# Side-chain swaps in a minibinder against a FeoA-like protein

The starting design was a 69-residue minibinder modelled with a short strand, its flanking loops and two helices against a ferrous iron transporter FeoA-like domain-containing protein from Bacillota.

Target sequence: MIKEVKLDEVEIKSKVKVLGIAKESKVRRKIMDMGIVRGTEIYIEGKAPMGDPIALRLRGYSLSLRKSEARDIMVELI

Starting binder: SPSGYPVRFLSDTAEDIRRLLRAFRRLIRGGRASENLLAWLARFARNPEVDRALRRDIEEVERLVRRRL

Predicted complex (target, then binder):
Amino acid sequence: MIKEVKLDEVEIKSKVKVLGIAKESKVRRKIMDMGIVRGTEIYIEGKAPMGDPIALRLRGYSLSLRKSEARDIMVELI
Amino acid sequence: SPSGYPVRFLSDTAEDIRRLLRAFRRLIRGGRASENLLAWLARFARNPEVDRALRRDIEEVERLVRRRL
Repeated sequence: MIKEVKLDEVEIKSKVKVLGIAKESKVRRKIMDMGIVRGTEIYIEGKAPMGDPIALRLRGYSLSLRKSEARDIMVELI
Repeated sequence: SPSGYPVRFLSDTAEDIRRLLRAFRRLIRGGRASENLLAWLARFARNPEVDRALRRDIEEVERLVRRRL
């Protein structure tokens, strides 16, 4: 049974696999251009104290997202 | 280990960093200085899109955090 969660809800130091990006997201194309697509593995490096931004580690680089941006990315814990 | 990888923001990196520096100053004034803020400031400073003026602002906030730790 796959538990789908929003990326902004994932605890730090967790590893996740991308299931998809919300079709209504205003930043969907930008997210995909950064290499975040179905199957991408992401490590949650950290969050600032106010929950924004969220630091992601991808293969080869780090990306910081606003909470509102991360909310559009659906993932499963791995 | 602090990441040696480039740090990026999704949209306007300089604008996002300026917004976050204002938020960090509020946290520091409220007694919420922490090592986590230093880690974030280090990430901001590595971004190649950070110009000289923004770098000075980052360094100033870093000094404020260190004074309160």

The binder's P6 and R8 paired backbone to backbone with the target strand carrying S62 and S64. Binder L10 lay among target V27, I31 and L65, while both helices gathered around the target's P49–P53 loop. All structures and binding effects described here were predicted by computation, not measured.

## 1. F9->S

With F9->S, the modelled interaction got much weaker than in the starting design. The binder's phenylalanine had rested on target P53 and S64, whereas the serine variant could not be placed reliably. A small hydroxyl group probably could not replace the ring's nonpolar surface.

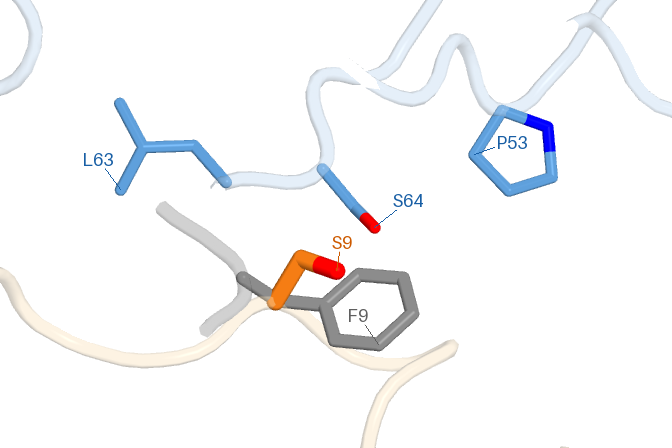
F9->S is shown near target P53, L63 and S64, with the old side chain gray, the new one orange and target residues blue. Each close-up shows one of several predicted models, with close polar atoms joined by dashes; some don't hold up in repeat predictions, and the text doesn't count them.

## 2. L10->R

L10->R came out behind the start in the prediction. Leucine had nestled against target V27, K30, I31, L65 and E69. No dependable arrangement emerged for arginine, whose charge was probably ill suited to this largely hydrophobic patch.

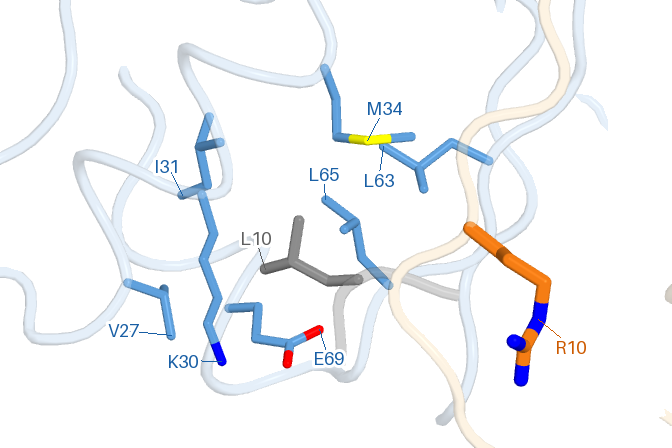
L10->R is overlaid on the earlier pose among target V27, K30, I31 and L65.

## 3. F9->L + R43->Y

The pair F9->L + R43->Y underperformed badly in silico, leaving the binder's position uncertain. It removed the ring beside target P53 and replaced an arginine that had only grazed target E45 and A55. Losing F9 may again have mattered, but the swaps were not tested separately.

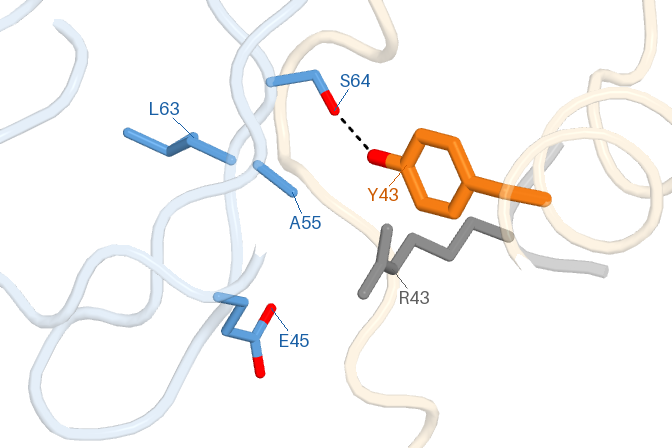
R43->Y appears beside target E45, A55, L63 and S64.

## 4. D16->P

D16->P was inferior by the score and gave no trustworthy placement. Aspartate in the binder's first helix had formed a salt bridge with target R66. Proline lacks both that charge and the backbone NH that helices use for hydrogen bonding, so either loss could have contributed.

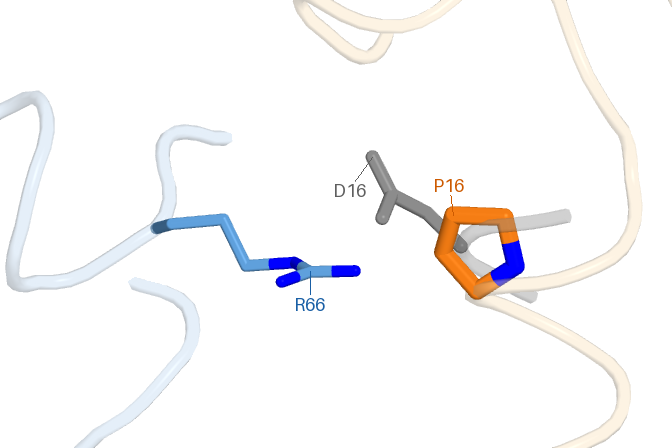
D16->P is drawn with target R66.

## 5. L20->K

After L20->K, the prediction was about level, and the start remained the running best. Lysine kept this first-helix position's contact with target P53 and added a salt bridge to target D52, while contacts along the binder's strand shifted. The cost of drawing charges out of water may have offset the new pairing.

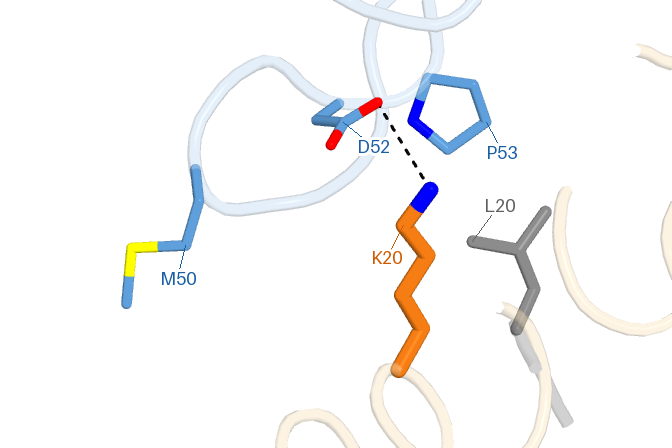
L20->K is shown with target M50, D52 and P53.

## 6. Y5->Q + W40->T

With Y5->Q + W40->T, the modelled interface deteriorated sharply. Binder Y5 had hydrogen-bonded to target R57 and touched target G60 and Y61. W40, on the binder's second helix, had spanned target K47, A48, P53, I54, A55 and S64. The variant had no reliable fit, plausibly because two smaller polar residues could not cover those surfaces.

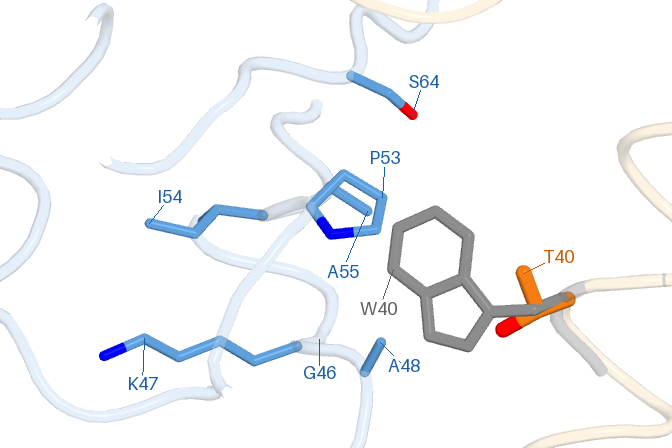
W40->T is superimposed on the earlier pose near target K47, A48, P53 and A55.

## 7. F9->H + R19->Q

F9->H + R19->Q underperformed the start in silico. Histidine made the ring beside target P53 more polar. Glutamine removed a charge that had paired with target D52 but also sat near the positive target R66. With the resulting geometry uncertain, neither swap could be singled out.

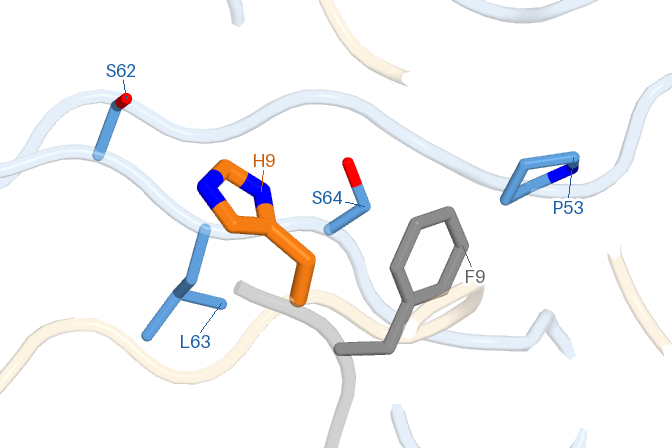
F9->H appears with target P53, S62, L63 and S64.

## 8. Y5->L + L20->W

Y5->L + L20->W came out far ahead in the prediction and became the running best. Leucine retained contact with target R57, G60 and Y61 but lost tyrosine's hydrogen bond. Where binder L20 had touched only target P53, tryptophan also reached target D52 and R66, hydrogen-bonding to the aspartate.

Elsewhere, binder L10 and S11 gained backbone hydrogen bonds to target S64 and R66, respectively. The broad indole ring was a plausible source of the gain, although no variant isolated it.

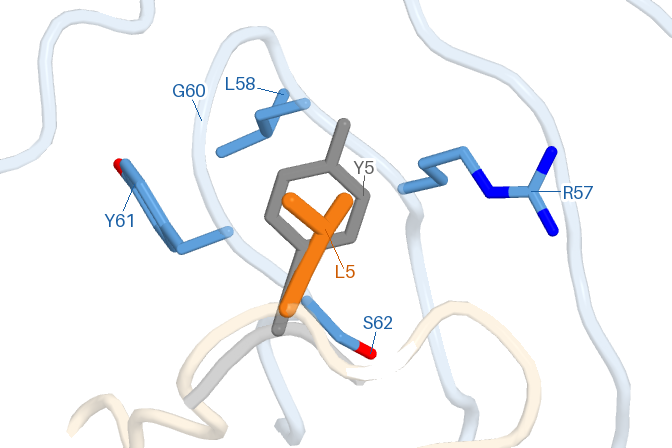
Y5->L is shown against target R57, G60 and Y61.

## 9. S11->G

S11->G made the modelled interaction far weaker than in the new running best, with no clear binding position. This binder loop serine had hydrogen-bonded to target R66 and E69. Glycine removed the hydroxyl and may also have made the loop too flexible.

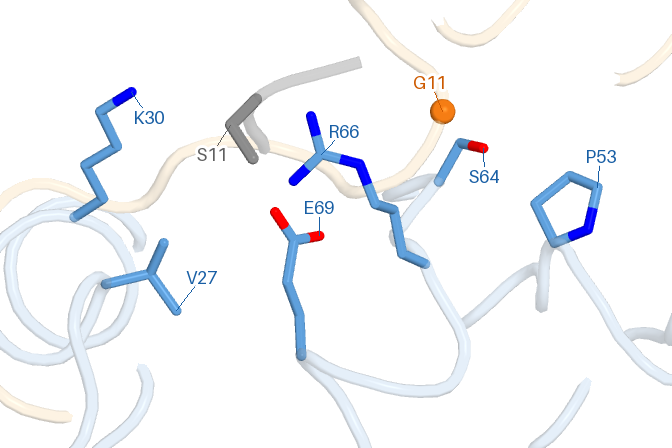
S11->G is laid over the earlier pose beside target S64, R66 and E69.

## 10. R8->L + F44->W

R8->L + F44->W proved greatly inferior by the score, and its contacts could not be established. Besides pairing with the target strand, binder R8 had leaned on target M34 and Y61, while binder F44 had met target P53. The larger tryptophan might have crowded that proline, though the leucine could also have been responsible.

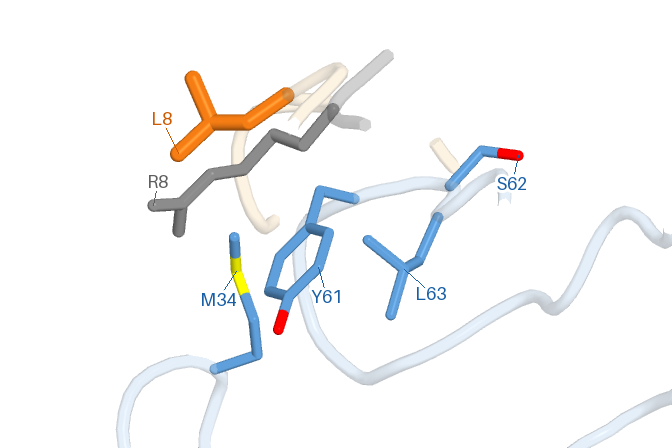
R8->L is overlaid on the earlier pose with target M34, Y61, S62 and L63.

## 11. S1->N + L37->W

S1->N + L37->W fell far behind in the prediction, without a convincing docked structure. Binder S1 had made no lasting contact, whereas L37 in the second helix had rested on target P49. Excess bulk there seemed the likelier cause, but was not tested alone.

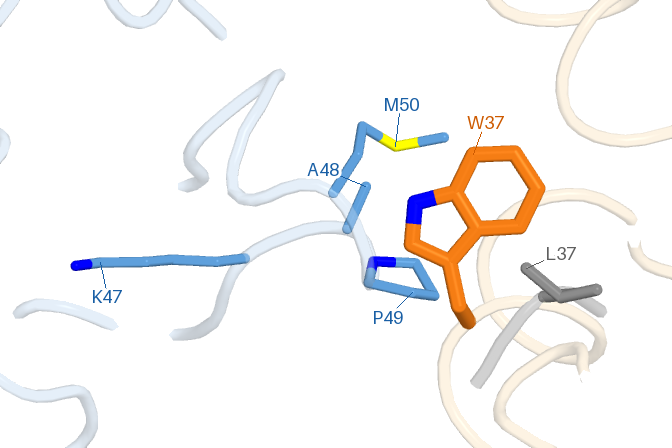
L37->W is placed on the earlier pose near target K47, A48, P49 and M50.

## 12. L5->Y + A39->W

With L5->Y + A39->W, the modelled interface improved greatly, and both swaps joined W20 in the running best. The restored tyrosine recovered its hydrogen bond to target R57. On the binder's second helix, alanine had lacked a steady partner, but tryptophan reached target E45 and A55. The recovered bond, the added coverage of the target's strands, or both could explain the gain.

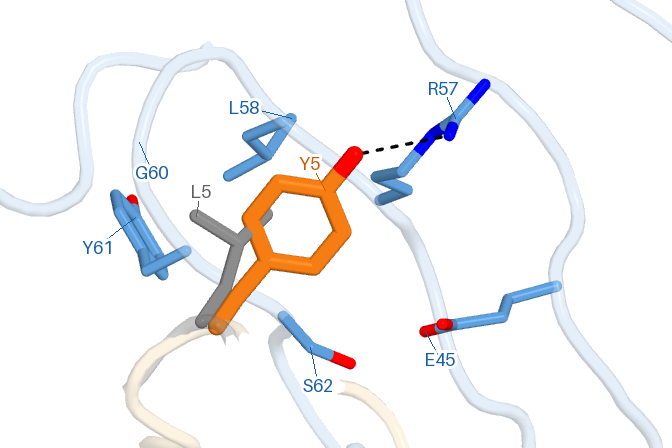
L5->Y is drawn beside target R57, G60 and Y61.

## 13. R8->I + D12->K

R8->I + D12->K left the prediction essentially unchanged and was not carried forward. Isoleucine preserved the strand pairing and the contacts with target M34 and Y61, and also touched target L63. Lysine removed a negative charge near target E69 but found no stable partner. Meanwhile, binder W40 lost its hydrogen bond to the backbone of target K47, so gains and losses may have cancelled.

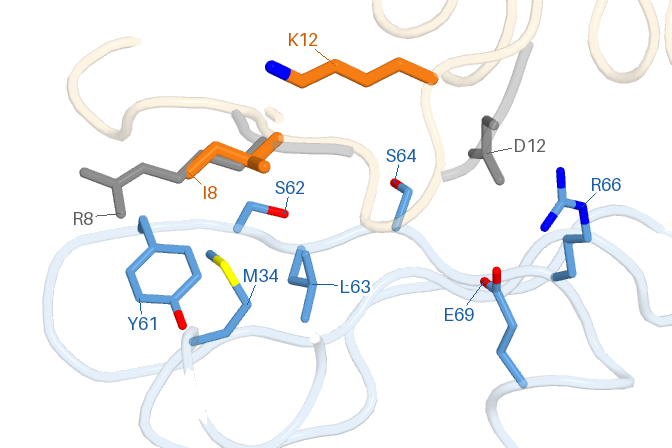
R8->I + D12->K is shown with target M34, Y61, L63 and E69.

## 14. W40->H

W40->H underperformed heavily in silico, and the complex was poorly defined. Tryptophan had hydrogen-bonded to the backbone of target K47 while covering target A48, P53, I54 and A55. Histidine can also donate a hydrogen bond, so its smaller, more polar ring was the likelier shortcoming.

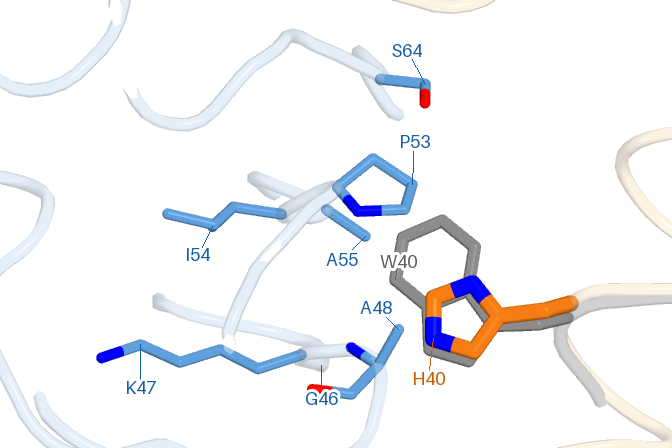
W40->H is superimposed on the earlier pose among target K47, A48, P53 and A55.

## 15. D12->I

D12->I made the modelled interaction stronger and was kept in the running best. Aspartate in this binder loop had sat near the similarly charged target E69; isoleucine instead settled against target S64 and L65. The gain came despite lost hydrogen bonds from binder S11 to target R66 and from binder W20 to target D52. Nonpolar contact probably mattered beyond charge relief, since the earlier variant containing K12 had only tied, albeit with a second swap present.

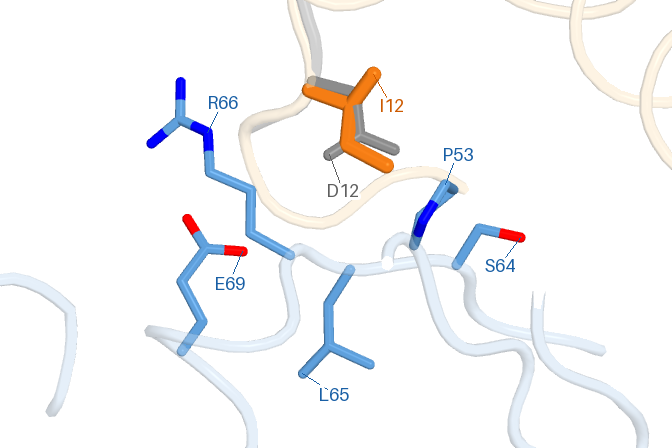
D12->I appears beside target S64, L65, R66 and E69.

## 16. W40->F + R43->I

W40->F + R43->I roughly matched the running best by the score and was not adopted. Phenylalanine covered much of tryptophan's site, including target K47, A48, P53 and A55, without the hydrogen bond. Isoleucine only brushed the target, giving up arginine's salt bridge to target E45 and hydrogen bonds to target S62 and S64. The contacts did not explain why those losses cost so little.

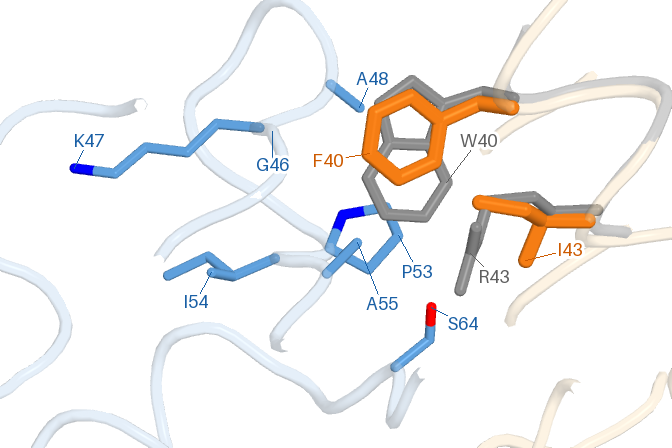
W40->F + R43->I is drawn with target K47, A48, P53, A55 and S64.

## The best design and what the target wants

Variant 15 was the overall best, far ahead of the start in the prediction. It carried D12->I + L20->W + A39->W, with binder position 5 back at tyrosine.

Final binder: SPSGYPVRFLSITAEDIRRWLRAFRRLIRGGRASENLLWWLARFARNPEVDRALRRDIEEVERLVRRRL

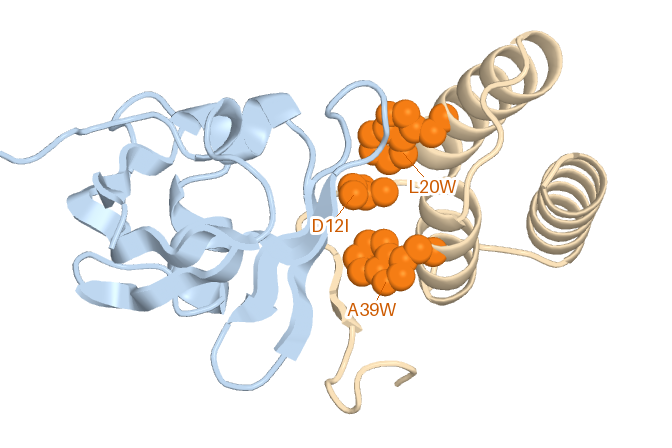
The whole final complex shows the target in pale blue and the binder in pale orange, with side chains changed from the start as orange spheres.

The predictions favored a binder that paired its backbone with target S62 and S64 and surrounded that pairing with hydrophobic side chains. Along the binder's strand and loops, this meant phenylalanine at 9, leucine at 10 and isoleucine at 12, with a hydrogen-bonding serine at 11. Position 8 accommodated arginine or, in one paired swap, isoleucine.

On the binder's helices, the predictions favored aspartate at 16 facing target R66 and a large, hydrophobic aromatic ring at 40. W20 over target D52 and P53, W39 over target E45 and A55, and the loop's Y5 against target R57 all belonged to the best design, though their individual contributions remained unresolved.

The predictions argued against serine at binder position 9, arginine at 10, glycine at 11, proline at 16 and smaller polar residues at 40. Tryptophan at 37 or 44 also merited caution, on the evidence of paired swaps only.